# Tuning a minibinder against a Knr4/Smi1-like protein

The target is a Knr4/Smi1-like domain-containing protein from Bacillales: MRYNNIKSLIRDNASSHSFEALSEAEIKRELEVEGIPEDYIAFLREVGYGTVNRNDFNFYSGLVEVDEILGHLYDEDSHPELKDVLLFGDNFAGDAVGFLITDNWAIVEIWHDDNLSINPREEATFEEFVITIF

The starting design is a three-helix, 68-residue minibinder: MTKEEVKQKALEAIDDYAENYDKLTPKERYARRKQILEYNRQLLQLGASDEELDYFRDLMYEAFIVNQ

Structure prediction before any mutation:
């Protein structure tokens, strides 16, 4: 399995991390997203969704469009590129993290107080990002 | 650092962020938010109670989201 070390960290620190499993139906629904990264799907299957270090980061139970999380700040005419972003979590500070589909699913952050600017992360893969969070 | 020292540093950082928000660039604001979130991890590792962590979360929410 891809995330055995992460699962051990969660198990060994259960008071700090709160994760729930997804059903097979929920996983199948996410698989309908064309091109969805295999390491992200594996995370949903093996680890699930939830909160890391209580207040540090929250992984969603699937990919979410920007307007669902930041809709009060979202103006489609002002932010046409945000329709190509699918979010997988946020940092509890108003900054969301996701994939930019049109840039080979590169991992990006959306900064809520910078006109929803798209800011690339250094990690090349979702798995690499996960390692930085735990 | 001790838990109490981290709590004091976190409070000072939150106050300084709120006071200087308008003077910071977006990149500087983000860097400050990351630093403040790191204090949350430190408090957890130093055994902060649920009440202490909830209080800190509420202060962060006010500074980062409500009082922009």
């Amino acid at each position: 399995m891809r995330y055995n070390n992460i699962k051990s960290l969660i198990r060994d620190n259960a008071s700090s991390h709160s994760f729930e499993a997804l059903s097979e139906a929920e996983i199948k629904r996410e698989l309908e997203v064309e091109g969805i990264p295999e390491d992200y799907i594996a995370f949903l299957r093996e680890v699930g969704y939830g909160t890391v270090n209580r207040n540090d980061f929250n992984f969603y139970s699937g990919l979410v469009e920007v307007d669902e999380i930041l809709g009060h700040l979202y103006d489609e005419d002002s932010h046409p590129e945000l329709k190509d972003v699918l979010l997988f979590g946020d940092n509890f500070a108003g900054d969301a993290v996701g994939f930019l589909i049109t840039d080979n699913w590169a991992i990006v952050e959306i900064w809520h107080d910078d006109n929803l600017s798209i800011n690339p992360r250094e990690e090349a893969t979702f798995e690499e990002f996960v390692i930085t969070i735990f | 650092m001790t838990k109490e020292e981290v709590k004091q540093k976190a409070l000072e950082a939150i106050d300084d962020y709120a006071e200087n928000y308008d003077k910071l660039t977006p990149k500087e604001r983000y860097a400050r938010r990351k630093q403040i979130l790191e204090y949350n991890r430190q408090l957890l590792q130093l055994g902060a109670s649920d009440e202490e962590l909830d209080y800190f979360r509420d202060l962060m929410y006010e500074a980062f989201i409500v009082n922009q």

The target site consists mostly of loops and strands. One stretch presents N53, R54, N55 and D56, another runs from N91 to D95, and a third offers E109, W111, H112, D113 and D114. The binder meets them mainly with helices 2 and 3. All structures and binding outcomes here are computational estimates, not measurements.

Below, residues belong to the binder unless marked as the target's. Each step mutates the current lead, the best design so far.

## Step 1: R57→A

Q: R57 in helix 3 rests against target N55, close to the like charge of target R54. What does trimming it to alanine do?

A: Predicted binding is essentially unchanged, so the starting design stays. A57 only grazes target N55. Relief from repulsion may offset the lost packing.

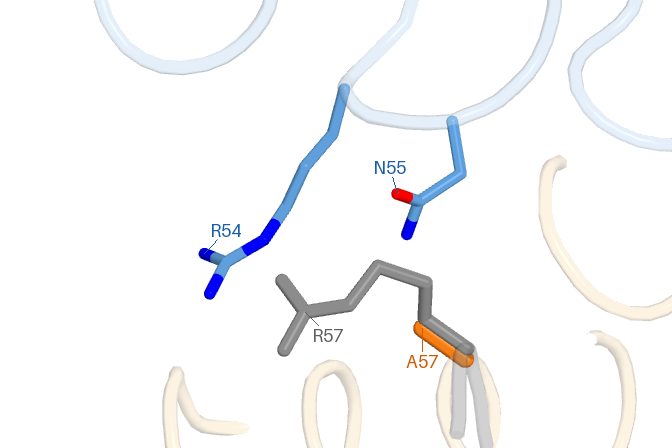
R57→A near target R54 and N55, with the old side chain gray, the new one orange and target residues blue. Here and below, any dashes link polar atoms that lie close in one sampled model; some don't hold up in repeat predictions, and the text doesn't count them.

## Step 2: L53→K

Q: L53 in helix 3 lies against target R54, and its backbone hydrogen-bonds to target N55. How does lysine fare here?

A: It is predicted to impair binding and is dropped. The binder cannot be placed reliably, so its contacts are unknown. A positive charge beside target R54 is a plausible cause.

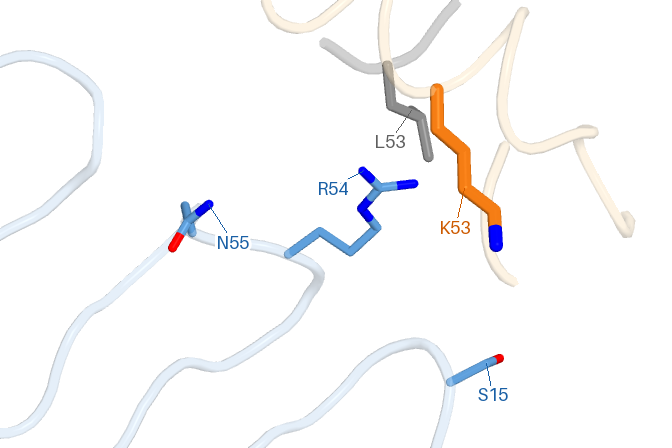
L53→K with target S15, R54 and N55.

## Step 3: L44→R

Q: L44 in helix 2 nestles against target S16 and N53. What happens with arginine?

A: The result is a predicted loss, and leucine stays. No dependable bound arrangement emerges, though a long, charged side chain may simply fit this spot poorly.

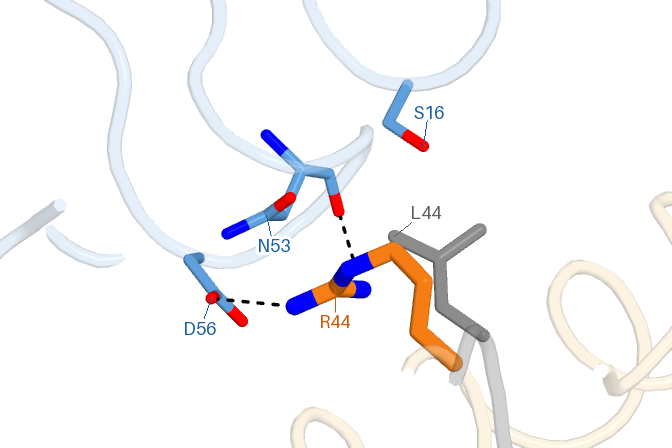
L44→R with target S16, N53 and D56.

## Step 4: L37→K

Q: L37 in helix 2 leans on target N91. What does lysine do in its place?

A: It is predicted to improve binding and enters the current lead. K37 keeps that contact, hydrogen-bonds to the backbone of target N55, D56 and N91, and forms a salt bridge with target D56. Its amino group probably satisfies backbone oxygens that leucine cannot. Meanwhile, I65 shifts from target H112 to target A93 and G94.

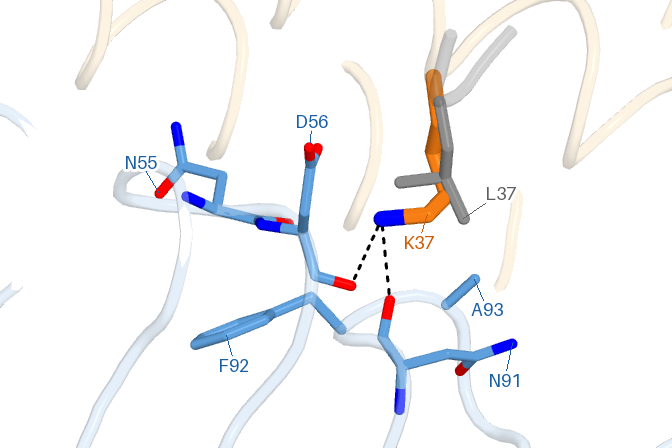
L37→K with target N55, D56, N91, F92 and A93.

## Step 5: K27→Q, Y30→H, R57→A

Q: In helix 2, K27 and Y30 both touch target W111, and Y30 also contacts target D95 and hydrogen-bonds to target E109. R57 meets target N55. What follows when they become glutamine, histidine and alanine, respectively?

A: Predicted binding is improved, and all three carry forward. Q27 and H30 still touch target W111, H30 keeps the bond to target E109, and A57 skims target N55. The compact histidine may fit better, but no single mutation can claim the gain.

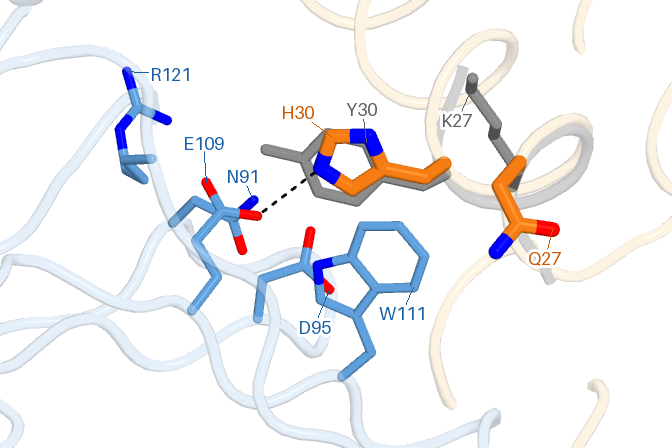
Y30→H and K27→Q with target D95, E109 and W111.

## Step 6: Y21→F

Q: Y21 in helix 1 hydrogen-bonds to target D113. Does removing its hydroxyl matter?

A: Predicted binding holds about level, and the mutation is not kept. F21 hardly reaches target D113, but R29 gains a salt bridge to that residue, which may compensate.

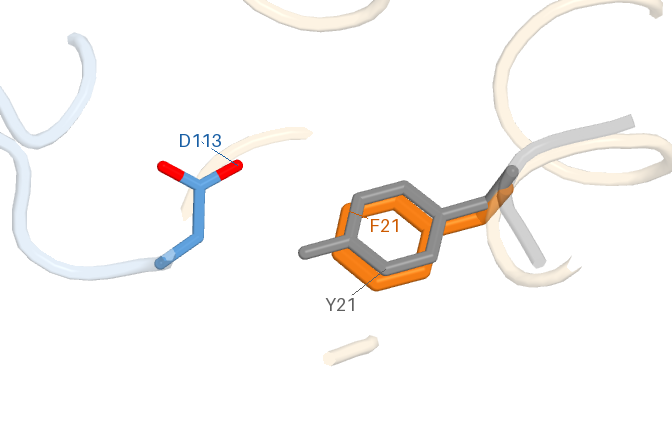
Y21→F with target D113.

## Step 7: A13→G

Q: A13 in helix 1 makes no lasting contact with the target. What does glycine bring?

A: It brings a predicted gain and joins the current lead. G13 makes no lasting contact either, while target D56 loses its salt bridge to K37 and its hydrogen bond to N40. The contacts do not explain this result.

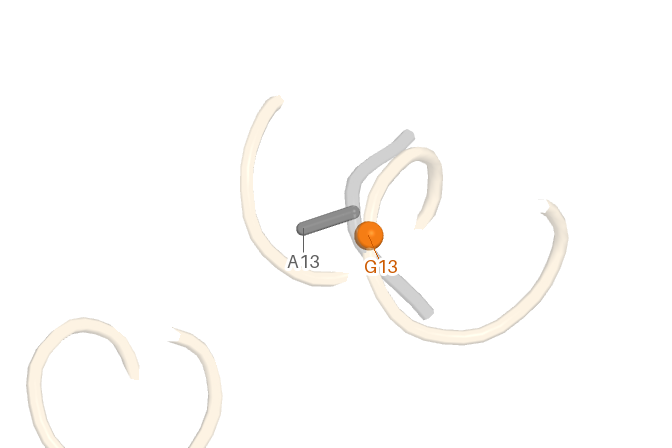
A13→G, with no target residue near enough to draw.

## Step 8: K37→L, D54→W, I65→K

Q: K37 bonds to the target backbone. In helix 3, D54 pairs with target R54 and I65 sits against target A93. How do leucine, tryptophan and lysine compare?

A: Together they are predicted to diminish binding and are discarded. L37 touches target N91 without hydrogen bonds, W54 finds no stable partner, and K65 only brushes target H112. The lost polar interactions are a likely cause, though the blame cannot be divided.

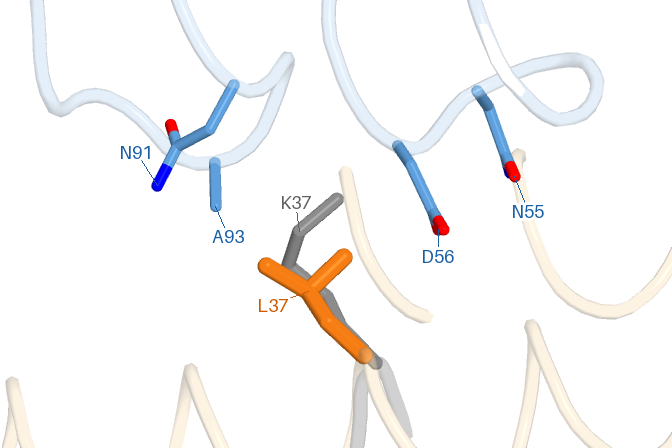
K37→L with target N55, D56, N91 and A93.

## Step 9: H30→K, D54→Q, Q68→D

Q: H30 contacts target E109 and W111, D54 pairs with target R54, and the terminal Q68 hydrogen-bonds to target H112. What comes of switching to lysine, glutamine and aspartate?

A: Predicted binding is reduced, so the current lead stands. K30 forms salt bridges with target D95 and E109, but Q54 scarcely meets target R54. D68 keeps its hydrogen bond while approaching the like charge of target D113. These costs may outweigh the new bridges.

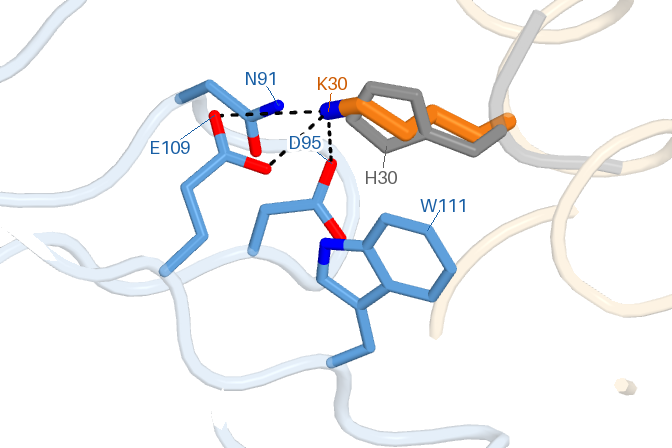
H30→K with target N91, D95, E109 and W111.

## Step 10: H30→L, K37→R, N40→T

Q: Along helix 2, H30 hydrogen-bonds to target E109, K37 to the target backbone, and N40 to target N55. What if they become leucine, arginine and threonine?

A: A large predicted loss follows, and none is kept. R37 preserves the backbone bonds and pairs with target D56, but L30 retains only target W111 and T40 loses steady contact. R33 also loses its bond to the backbone of target A93. The missing hydrogen bonds are the likeliest explanation.

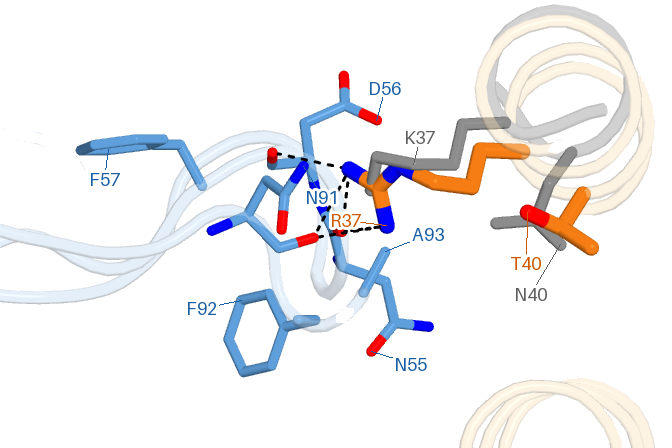
K37→R and N40→T with target N55, D56 and N91.

## Step 11: D50→N

Q: D50 in helix 3 forms a salt bridge with target R54. How does neutral asparagine compare?

A: There is little predicted change, and D50 stays. N50 hydrogen-bonds to target R54, which seems an adequate substitute, perhaps because D54 still supplies a negative charge.

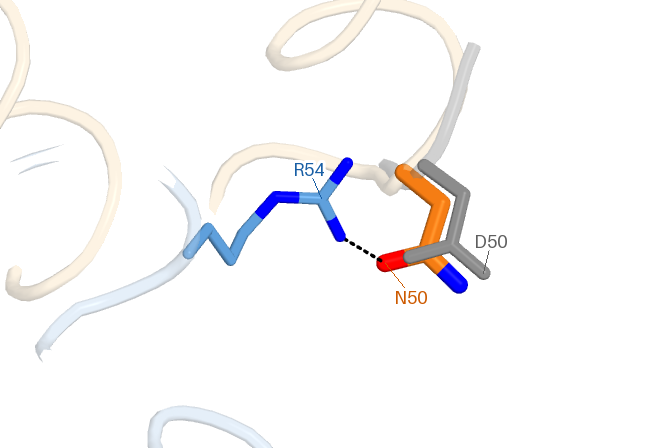
D50→N with target R54.

## Step 12: L44→P, F64→R, I65→P

Q: L44 touches target N53. Late in helix 3, F64 and I65 lie against target A93, and the F64 backbone bonds to target H112. What do proline, arginine and proline do here?

A: They are predicted to impair binding severely and are rejected. The complex has no trustworthy modelled arrangement. Proline lacks the backbone NH used in helical hydrogen bonding, so both helices may distort, and arginine may spoil the nonpolar contact.

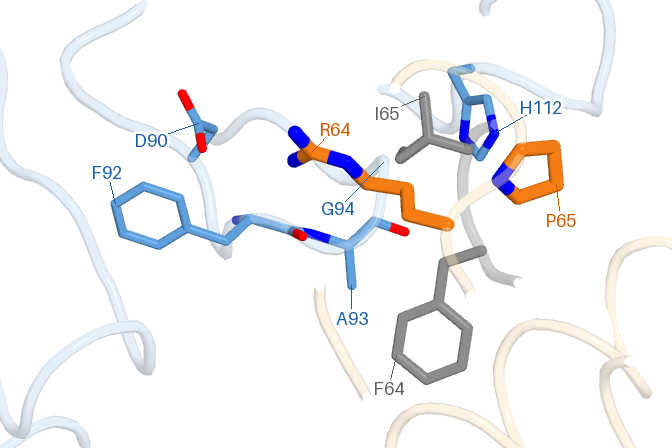
F64→R and I65→P with target A93, G94 and H112.

## Step 13: H30→Y, D50→H, L53→V

Q: H30 meets target E109 and W111, while D50 and L53 both engage target R54. How do tyrosine, histidine and valine fare?

A: Predicted binding is reduced, leaving the current lead in place. Y30 regains its original contacts, and H50 trades the salt bridge for hydrogen bonds to target R54 and the backbone of target S15. V53 barely reaches the target, and N40 loses its bond to target N55. A looser fit around that loop may be responsible.

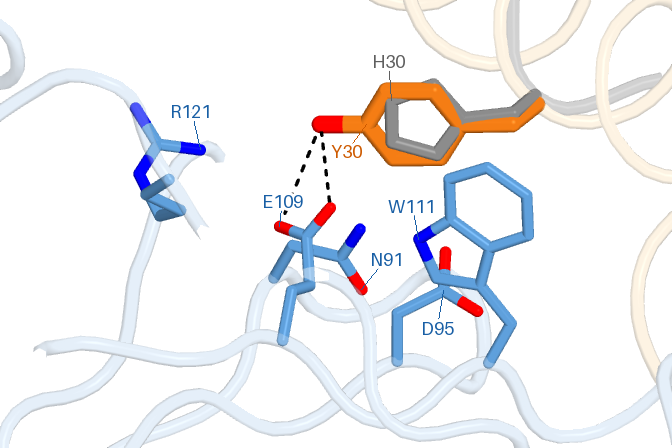
H30→Y with target D95, E109 and W111.

## Step 14: K37→R, E38→A, Q68→N

Q: K37 bonds to the target backbone, its neighbor E38 has no regular target partner, and Q68 bonds to target H112. What is the effect of arginine, alanine and asparagine?

A: Predicted binding is about the same, and the set is not adopted. R37 bonds to the backbone of target D56 and N91, A38 stays uninvolved, and N68 makes only glancing contact. N40 and R41 gain hydrogen bonds. Arginine appears tolerable at 37, suggesting that the loss in step 10 owed more to the other mutations.

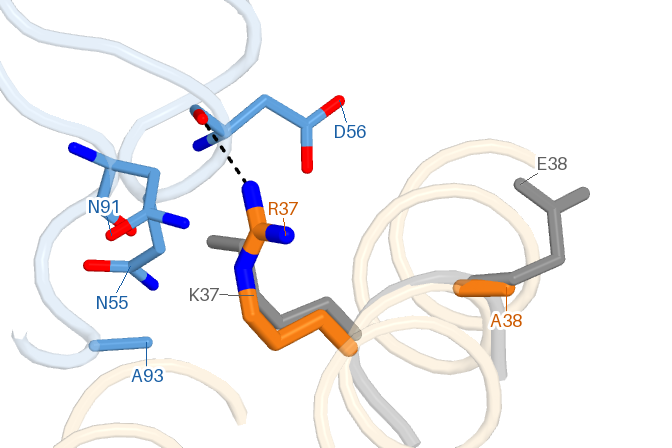
K37→R and E38→A with target N55, D56, N91 and A93.

## Step 15: K37→F

Q: K37 hydrogen-bonds to the backbone of target N55, D56 and N91. What happens with phenylalanine?

A: Predicted binding falls sharply, so lysine stays. F37 rests on target A93, whose backbone loses its bond to R33. The ring cannot replace lysine's hydrogen bonds, and its bulk may also disturb R33.

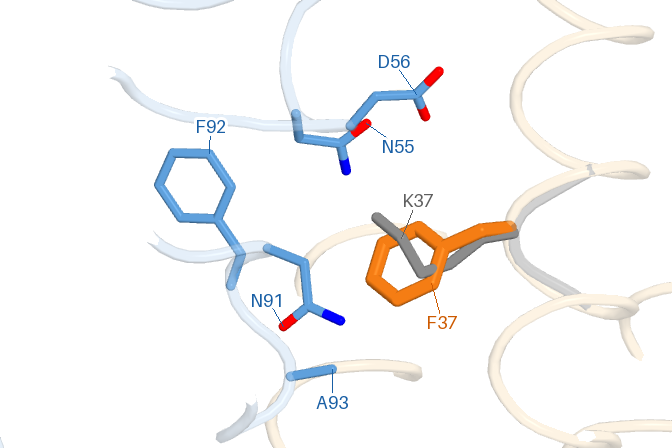
K37→F with target N55, D56, N91, F92 and A93.

## Step 16: A10→I

Q: A10 in helix 1 has no persistent target contact. Does the larger isoleucine make a difference?

A: It is predicted to boost binding and is retained. I10 also stays off the target, but K37 recovers its salt bridge with target D56. Altered packing between the binder's helices could be the cause, although the contacts do not establish it.

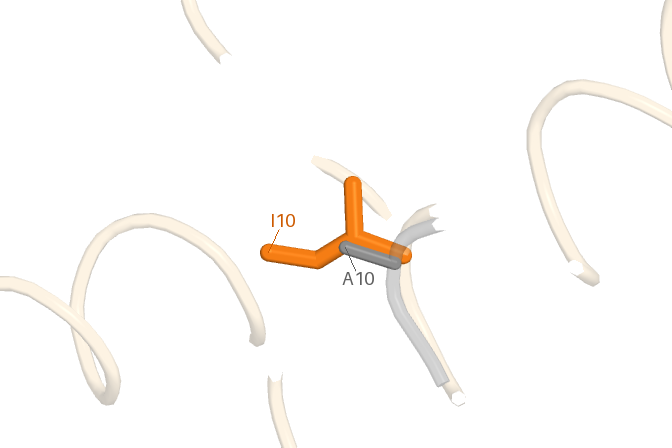
A10→I, with no target residue near enough to draw.

## Step 17: Y21→F, K34→E, Q68→H

Q: Y21 now only grazes target D113, K34 in helix 2 has no steady target partner, and Q68 bonds to target H112. What do phenylalanine, glutamate and histidine bring?

A: They yield a predicted gain, and all three are kept. F21 still grazes target D113, E34 sits near the like charge of target D95, and H68 disengages, none of which explains the gain. It may be indirect: R29 bonds to the backbone of target D113, R41 settles against target D56, and I65 reaches target G94, although K37 loses its bond to target N55.

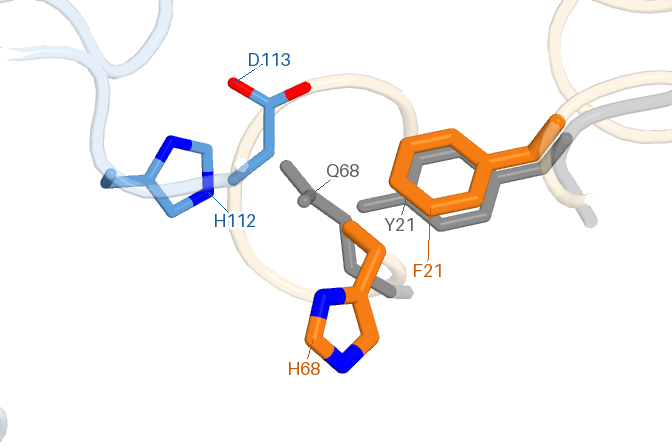
Q68→H and Y21→F with target H112 and D113.

## The final design

Step 17 gives the best design overall, with predicted binding greatly improved over the start and a confidently modelled interface. It carries A10→I, A13→G, Y21→F, K27→Q, Y30→H, K34→E, L37→K, R57→A and Q68→H.

Final sequence: MTKEEVKQKILEGIDDYAENFDKLTPQERHARREQIKEYNRQLLQLGASDEELDYFADLMYEAFIVNH

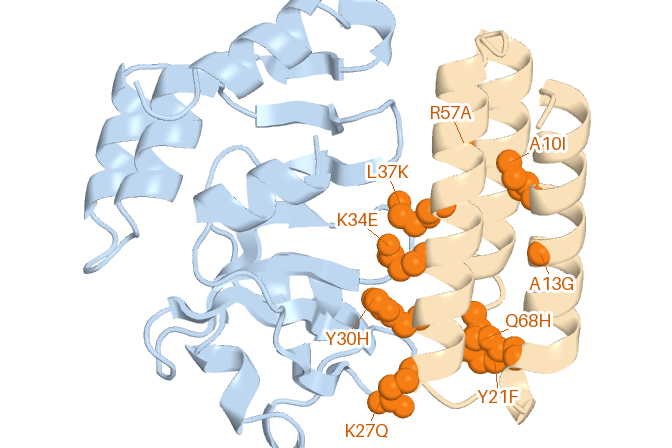
The final complex, with the target pale blue, the binder pale orange and side chains that differ from the start as orange spheres.

## What this target wants from a binder

On helix 2, the predictions favor polar side chains matched to the target's acids and backbone. The clearest case is position 37, which suits a long, positive hydrogen-bond donor reaching target D56 and N91: lysine, or possibly arginine. Evidence from combined mutations supports histidine at 30, against target E109 and W111, and asparagine at 40, bonded to target N55. R29, R33 and R41 pair with target aspartates and P26 meets target W111, though these were never varied.

On helix 3, the predictions favor surrounding target R54 with leucine at 53, an acid at 54, and an acid or amide at 50. Nonpolar F64 and I65 cover target A93. Positions 54, 64 and 65 were changed only in combination, so their preferences are less certain.

The predictions argue against leucine or phenylalanine at 37, arginine in place of L44, lysine at 53 and, probably, prolines within the helices. Positions away from the interface also deserve attention, since I10 and G13 each give a predicted gain without steady target contact.